The target is a VOC domain-containing protein from Actinomycetes, and the sequence used here may be a single domain of it.

Target sequence: MTPLNLIVLYVADIDSSRNFYAALGLPFTQEKHGAGPIHYSTELPGGAVLELYPRGGSASSRARLGFTVTDLPAAIAALQEVTPGALLRAPADLAYGHVAVVKDPDGNKIELVAA

The binder is a 124-residue nanobody, numbered sequentially along its chain rather than by an antibody scheme.

Starting nanobody: QVQLQESGGGLVQAGGSLRLSCAASGRTFSTYAMGWFRQAPGKEREFVATVSQTGGYTVYADFVKGRFTLSRDNAKNMVYLQMNSLKPEDTAVYYCGATRSLIDLSLPGYYAYWGQGTQVTVSS

In silico complex, binder last:
Amino acid sequence: MTPLNLIVLYVADIDSSRNFYAALGLPFTQEKHGAGPIHYSTELPGGAVLELYPRGGSASSRARLGFTVTDLPAAIAALQEVTPGALLRAPADLAYGHVAVVKDPDGNKIELVAA
Amino acid sequence: QVQLQESGGGLVQAGGSLRLSCAASGRTFSTYAMGWFRQAPGKEREFVATVSQTGGYTVYADFVKGRFTLSRDNAKNMVYLQMNSLKPEDTAVYYCGATRSLIDLSLPGYYAYWGQGTQVTVSS
């Protein structure tokens, strides 16, 4: 078994991205390693670490992340409070669950699946 | 901010029932998932059950599944834990907790607000 243990997103504004993902209830810690940049880190349920790094002059990371959320209407409301206009696709019943799509501050599509 | 007050604990014979209540005061009760945890002397606080913000998702610890029913009333700012078929092992202080978490409702570290606790004692 080779579990995913680290995800790094290079983002335009680490505070905006931290606020977005923290709205799901993720507890971020600010970190700095040696001469590297200030970034945010959180441990996801299951043990993988999500980190948010400044992209600098490079393009932001392009990713499509999925989260199982314990209350889909509440998750959408919390994310839109922090990032207005985040909802891309309203909740719908699909073969694998009840699903909405939001965008993070860098435009990455984030799939939210009701638990 | 939310303040929480538990009630309904007491002494009960094995096989009996109790209903715990958690009254919430303060703003925005509906933005919190609401859970019950318990703690026996000398042990860590243990997850019992949590209900999500709108009431659409409820999770129970395996050891109480089928015996306990959790519900919430957002209009009255109340959470209820109906405990049936009680066992001596259920003896503990029961705590109501509130979290904004939308990703994991079973971890006590995600809960920012706690009540004072109510004692449940189940005799043989």
């Amino acid at each position: 078994m080779t579990p995913l243990n680290l995800i790094v997103l290079y983002v335009a504004d680490i505070d905006s991205s931290r606020n977005f993902y923290a709205a799901l209830g993720l507890p971020f810690t600010q970190e700095k390693h040696g001469a590297g940049p200030i970034h945010y880190s959180t441990e996801l349920p299951g043990g993988a670490v999500l980190e948010l790094y400044p992209r600098g002059g490079s393009a932001s990371s392009r990713a499509r992340l999925g989260f199982t959320v314990t209350d889909l209407p509440a998750a959408i409301a919390a994310l839109q409070e922090v990032t207005p206009g985040a909802l891309l696709r309203a909740p719908a019943d699909l073969a694998y669950g009840h699903v909405a799509v939001v965008k993070d501050p860098d435009g990455n599509k984030i799939e939210l699946v009701a638990a | 901010q939310v303040q929480l007050q538990e009630s309904g604990g007491g002494l009960v014979q094995a096989g009996g029932s109790l209903r715990l209540s958690c009254a919430a005061s303060g703003r925005t009760f509906s933005t919190y998932a609401m859970g019950w945890f318990r703690q026996a002397p000398g042990k860590e606080r243990e997850f019992v059950a949590t209900v999500s913000q709108t009431g659409g998702y409820t999770v129970y610890a395996d050891f109480v599944k089928g015996r306990f029913t959790l519900s919430r009333d957002n209009a009255k700012n109340m959470v209820y834990l109906q405990m049936n078929s009680l066992k001596p092992e259920d003896t503990a202080v029961y705590y109501c907790g509130a979290t904004r978490s939308l990703i994991d409702l079973s971890l006590p570290g995600y809960y920012a607000y706690w009540g004072q606790g109510t004692q449940v004692t189940v005799s043989s």

The site combines helix, strand and loop. The nanobody's CDR2 loop meets target Asp71 and its neighbours, while CDR3 lies across target Thr70 and a nonpolar patch that includes Leu24, Leu26, Pro45 and Ala75. All structures and binding changes here are computed predictions, not laboratory measurements. Each trial is compared with the baseline, the best design up to that point.

## Trial 1

S101M, I103Y and Y110L all fall in CDR3. Binder Ser101 grazes target Leu24, Gly25 and Thr70, Ile103 packs against target Leu24, Leu26 and Pro45, and Tyr110 rests on target Pro27.

Predicted binding is severely impaired, and the baseline stays. No reliable pose emerges. The larger side chains at 101 and 103 may crowd the interface, but their effects cannot be separated from that of Y110L.

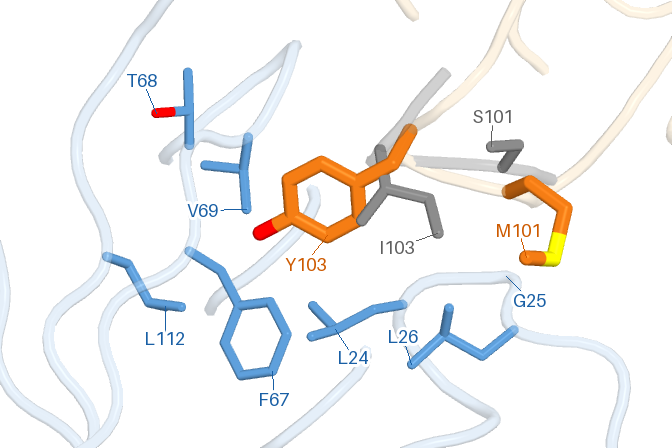
I103Y and S101M are overlaid on the baseline pose near target Leu24, Gly25 and Phe67, with old side chains gray, new ones orange and target residues blue. Dashes in these pictures mark polar contacts in a single prediction; the text counts only contacts that most of the models share.

## Trial 2

The substitutions are T54S, Y57D and Y110D. Binder Thr54 packs against and hydrogen bonds to target Asp71, Tyr57 covers target Thr70 and Ala115, and Tyr110 meets target Pro27.

This combination greatly weakens predicted affinity and is dropped. The complex cannot be placed with confidence. Trading two aromatic rings for carboxylates plausibly removes packing and brings negative charge toward an acidic site.

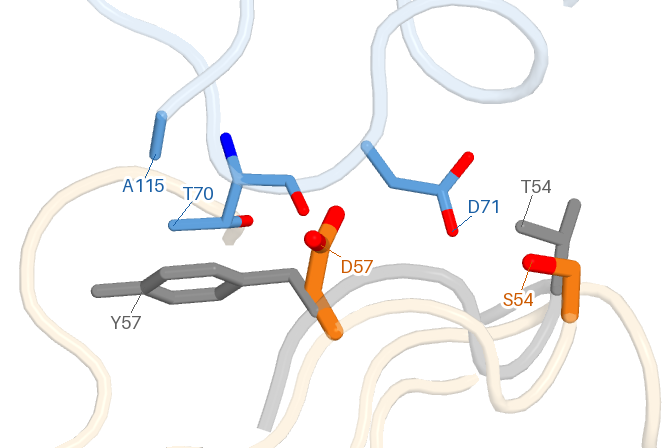
T54S and Y57D are overlaid on the baseline pose beside target Thr70, Asp71 and Ala115.

## Trial 3

Q53L in CDR2 accompanies L102Y in CDR3. Binder Gln53 touches target Ala74 and bonds through its backbone to Asp71. Binder Leu102 forms backbone hydrogen bonds with target Leu24 and Thr70 and packs among Leu24, Ala74 and Ala75.

The variant is likely to bind far less avidly than the baseline and is set aside. Its pose is uncertain. Tyrosine may be too large for the recess at 102, although Q53L could also contribute.

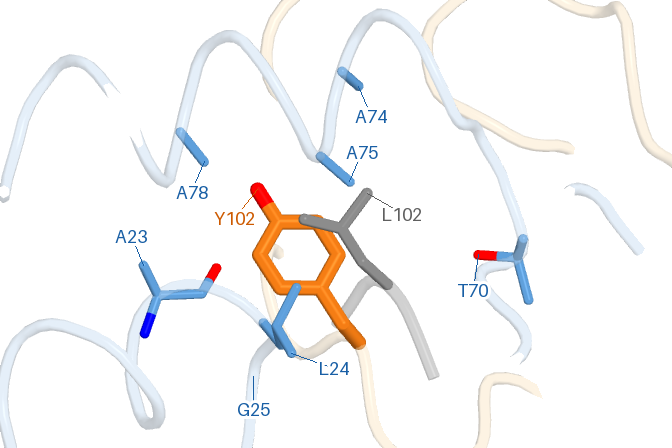
L102Y is overlaid on the baseline pose among target Leu24, Thr70, Ala74 and Ala75.

## Trial 4

I103L alone changes the branching of the binder side chain that lies against target Leu24, Leu26 and Pro45.

The predicted effect is to weaken binding, so isoleucine stays. Leucine touches the same three residues, and the contacts do not explain the loss.

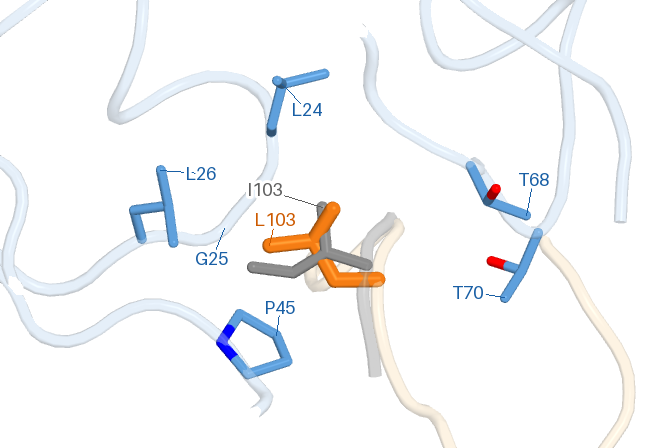
I103L is shown with target Leu24, Leu26 and Pro45.

## Trial 5

Q53P and D104G replace binder Gln53, which contacts target Asp71 and Ala74, and binder Asp104, which only brushes target Thr70.

Modelled binding is sharply impaired, and neither substitution is kept. There is no dependable pose to inspect. Proline lacks a backbone NH and may disrupt the bond to Asp71, while glycine could loosen CDR3.

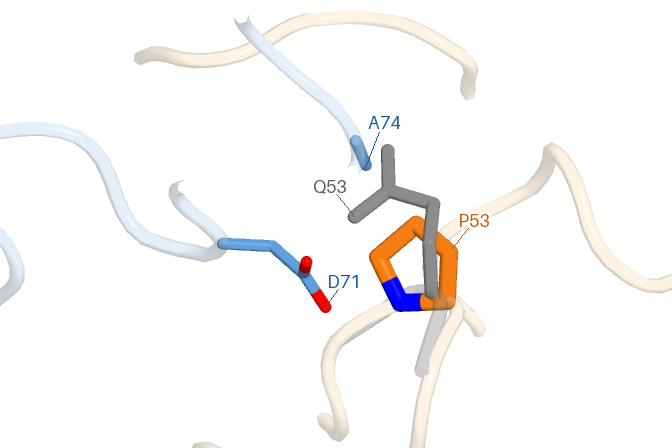
Q53P is overlaid on the baseline pose near target Asp71 and Ala74.

## Trial 6

L102V shortens the binder side chain between target Leu24, Ala74 and Ala75. D104S removes a binder charge that lies just within reach of target Thr70.

The pair improves predicted affinity and becomes the baseline. Val102 keeps the backbone bonds and packs against target Leu24, Val69 and Ala75. Ser104 has no persistent contact, and binder Ile103 loses target Leu24. Valine may seat better, or shedding a negative charge may help, and this trial cannot distinguish the two.

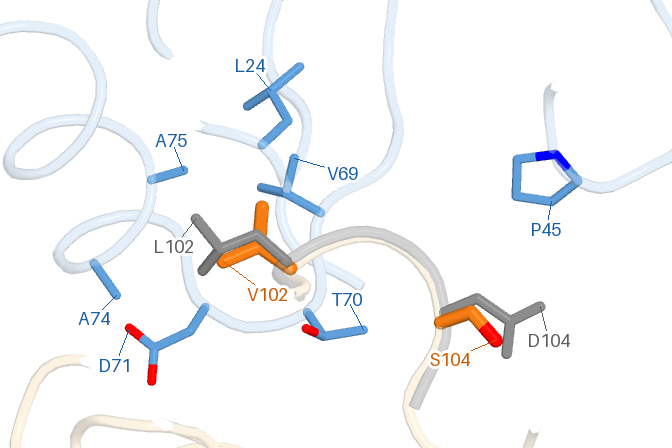
L102V and D104S are shown with target Leu24, Pro45, Val69, Thr70 and Ala75.

## Trial 7

G56N, Y57L and V102I come together. Binder Gly56 skims target Asp71, Tyr57 lies on target Thr70 and Ala115, and Val102 contacts target Leu24, Val69, Thr70 and Ala75.

This variant is expected to bind less avidly than the baseline, which stands. Asn56 makes only glancing contact, Leu57 no longer reaches Ala115, and Ile102 loses Val69. Either loss of packing could account for the decline.

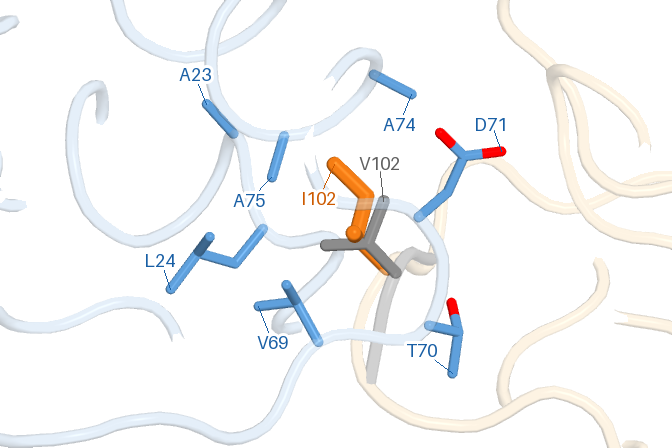
V102I is shown among target Leu24, Val69, Thr70 and Ala75.

## Trial 8

I103M, L105I and Y110K alter CDR3. Binder Ile103 now packs against target Leu26 and Pro45, Leu105 against target Thr70, and Tyr110 against target Pro27.

Together they weaken computed binding considerably and are discarded. Met103 adds target Leu24 and Phe67, and Ile105 retains Thr70. Lys110 bonds to the backbone of target Gly25 but gives up Pro27. Losing the ring against that proline may outweigh the new contacts.

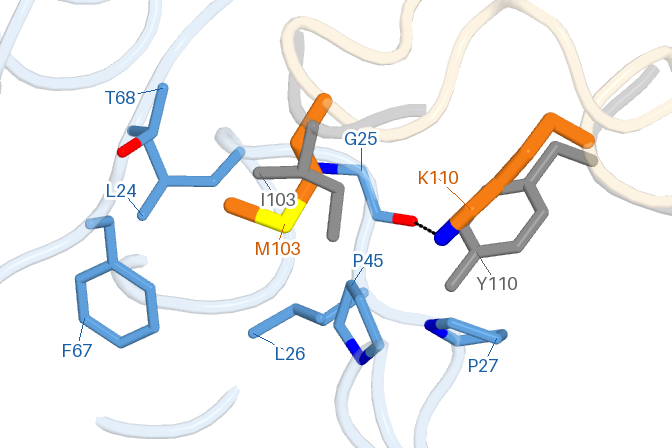
I103M and Y110K are shown near target Leu24, Gly25, Pro27 and Phe67.

## Trial 9

G55T adds a side chain in CDR2, where binder Gly55 makes only faint contact with target Asp71.

Predicted binding is improved, and Thr55 enters the baseline. It packs against target Asp71 and Pro73 and forms a backbone hydrogen bond to Asp71. Elsewhere, binder Ile103 gains target Leu24 and Phe67, while binder Thr54 stops packing against Asp71. The branched side chain probably covers surface that glycine leaves bare.

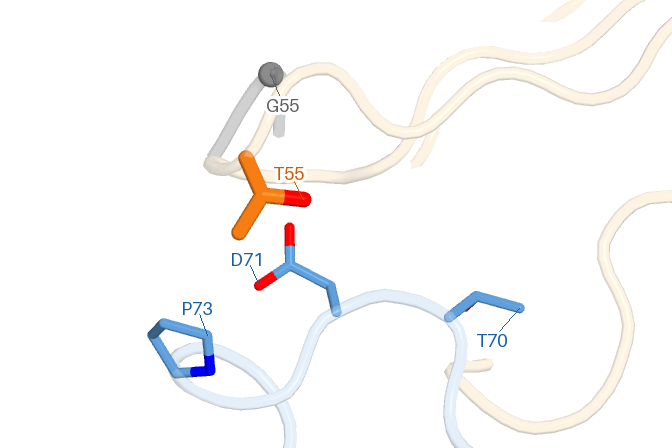
G55T is shown beside target Thr70, Asp71 and Pro73.

## Trial 10

T54K replaces binder Thr54, which hydrogen bonds to target Asp71 through both backbone and side chain.

The substitution drastically weakens predicted affinity, so threonine remains. No trustworthy pose is found. Although lysine complements aspartate in charge, its long chain probably cannot reproduce the close bond of a short hydroxyl side chain.

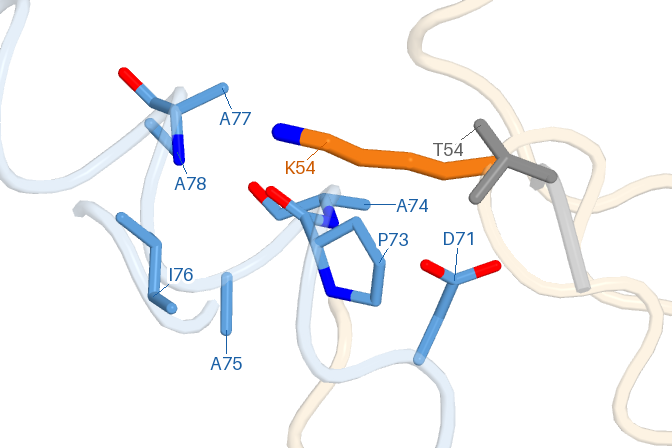
T54K is overlaid on the baseline pose near target Asp71, Pro73 and Ala74.

## Trial 11

T55H is paired with V102L. Binder Thr55 engages target Asp71 and Pro73, and Val102 sits against target Leu24, Val69, Ala74 and Ala75.

The variant is likely to bind much less avidly, leaving the baseline unchanged. His55 loses the backbone bond and Pro73, and Leu102 loses Val69. Packing of binder Gln53 on target Asp71 and binder Ile103 on target Phe67 also disappears. Both loops appear to fit less closely.

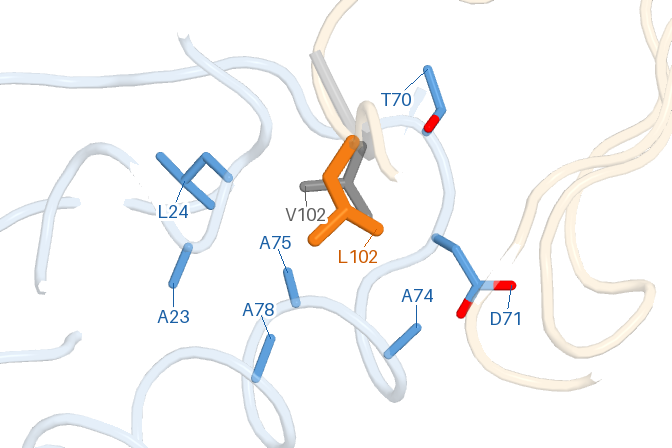
V102L is shown among target Leu24, Thr70, Ala74 and Ala75.

## Trial 12

Y57D and S104T replace binder Tyr57, which rests on target Thr70 and Ala115, and Ser104, which grazes target Pro45.

The modelled effect is weaker binding, and the pair is dropped. Asp57 and Thr104 make only marginal contacts. The hydrogen bond to target Asp71 from the side chain of binder Thr54 gives way to one from Thr55, and binder Ile103 leaves target Phe67. Loss of the tyrosine's broad surface is a plausible cause.

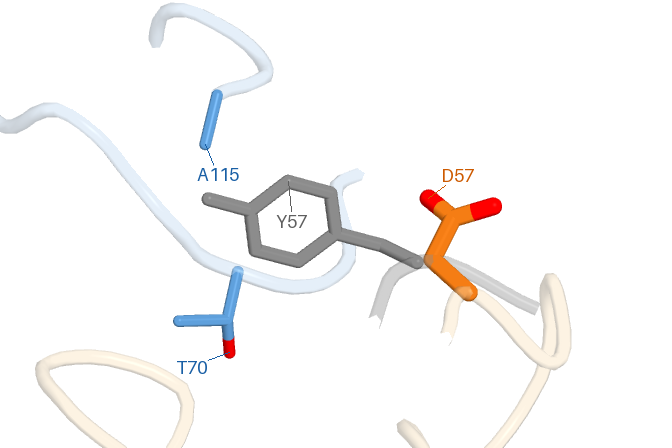
Y57D is shown with target Thr70 and Ala115.

## Trial 13

S101L enlarges binder Ser101, which lightly touches target Leu24, Gly25 and Thr70.

Predicted binding is heavily impaired, and serine stays. Leu101 packs against Gly25, but binder Thr55, Val102 and Ile103 lose their packing on target Asp71, Val69 and Phe67, respectively. The extra bulk seems to prop the nanobody away from the surface.

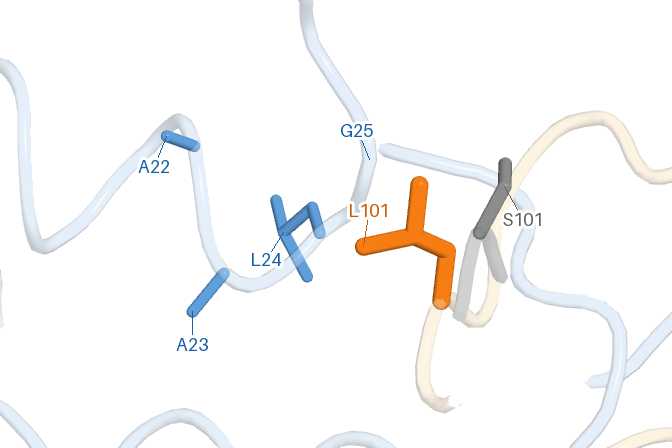
S101L is shown beside target Ala23, Leu24 and Gly25.

## Trial 14

T55I and S104Y change binder Thr55, which lies on target Asp71 and Pro73, and Ser104, at the edge of target Pro45.

The pair weakens predicted affinity and is not kept. Ile55 retains threonine's contacts and Tyr104 packs against Pro45, but binder Gln53 loses packing on target Asp71 and binder Ile103 loses target Phe67. The tyrosine may shift CDR3, though neither substitution is tested alone.

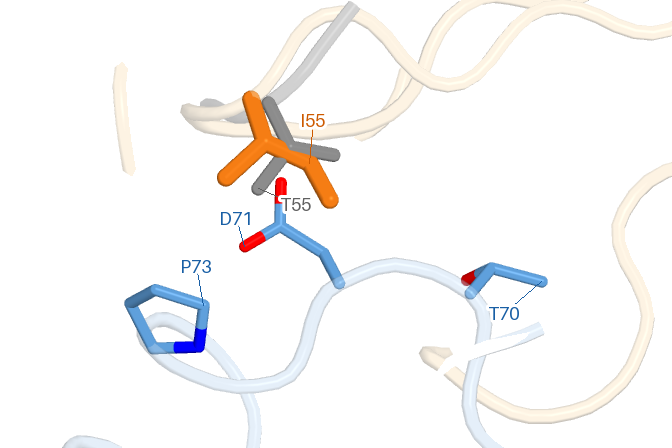
T55I is shown beside target Thr70, Asp71 and Pro73.

## Trial 15

T55I, I103L and L107T are combined. Binder Thr55 contacts target Asp71 and Pro73, Ile103 meets target Leu24, Leu26, Pro45 and Phe67, and Leu107 leans on target Pro45.

This variant is expected to bind more avidly and becomes the baseline. Ile55 and Leu103 keep their predecessors' partners, while Thr107 has no stable contact. Binder Gln53 and Tyr110 lose packing on target Asp71 and Gly25, respectively. These contacts do not explain the gain. T55I and I103L each appeared in an earlier losing variant, so either their effects depend on context or L107T compensates.

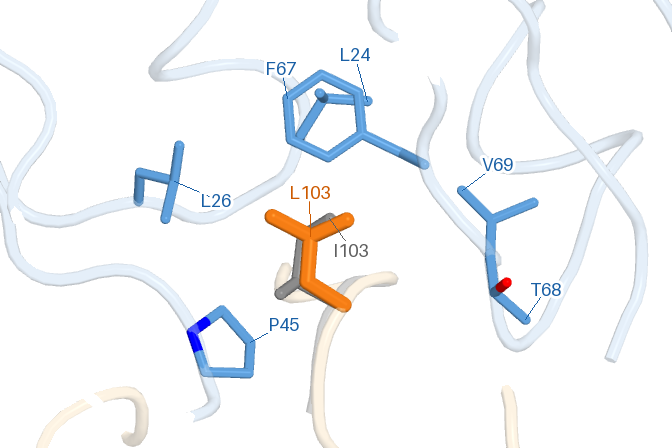
I103L is shown with target Leu24, Leu26, Pro45 and Phe67.

## Trial 16

V102G and G109I alter CDR3. Binder Val102 packs against target Leu24, Val69 and Ala75, and Gly109 just reaches target Pro27.

Their predicted effect is to weaken binding greatly, so the baseline holds. The pose becomes unreliable. Glycine at 102 would empty the recess, and isoleucine at 109 may strain the loop.

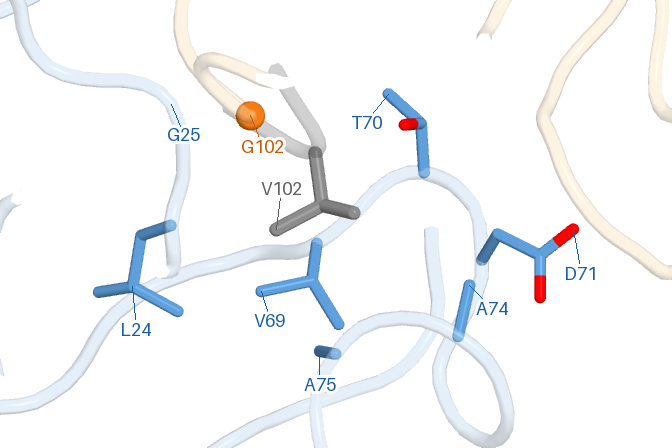
V102G is overlaid on the baseline pose among target Leu24, Val69, Thr70 and Ala75.

## Final design

The best design is that of trial 15, carrying G55I, L102V, I103L, D104S and L107T. It is predicted to bind far better than the starting nanobody, with a confidently modelled interface.

Final nanobody: QVQLQESGGGLVQAGGSLRLSCAASGRTFSTYAMGWFRQAPGKEREFVATVSQTIGYTVYADFVKGRFTLSRDNAKNMVYLQMNSLKPEDTAVYYCGATRSVLSLSTPGYYAYWGQGTQVTVSS

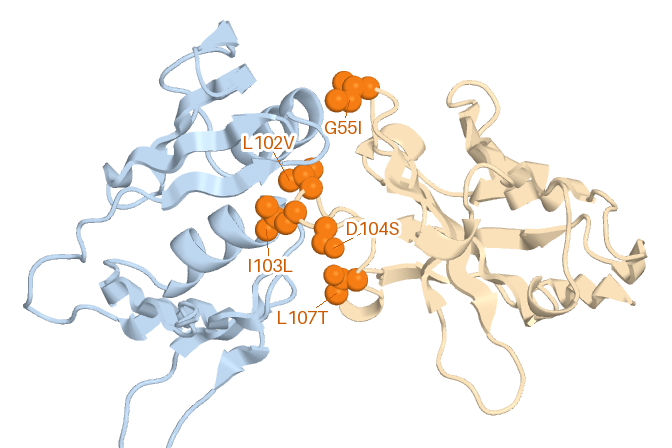
The final complex is shown with the target pale blue, the binder pale orange and the side chains that differ from the start as orange spheres.

## What the target wants

The predictions favor a CDR2 that surrounds target Asp71 with hydrogen bonds, from the side chains of binder Ser52 and Thr54 and the backbone of positions 53 to 55. Binder position 55 suits a branched threonine or isoleucine against target Pro73, and Tyr57 covers target Thr70 and Ala115.

In CDR3, they favor a compact valine at 102, backbone-bonded to target Leu24 and Thr70 and reaching Val69. Binder position 103 suits isoleucine or leucine, depending on context, against target Leu24, Leu26, Pro45 and Phe67. Binder Leu105 packs against target Thr70, and Tyr110 lies on target Pro27 and Pro45 while bonding to the backbone of Glu43. Small serines suit binder positions 101 and 104.

The clearest things to avoid in the binder are bulk at 101 and lysine at 54. Replacing either Tyr57 or Tyr110, or putting tyrosine or glycine at 102, also looks unfavorable, though that evidence comes only from combined substitutions.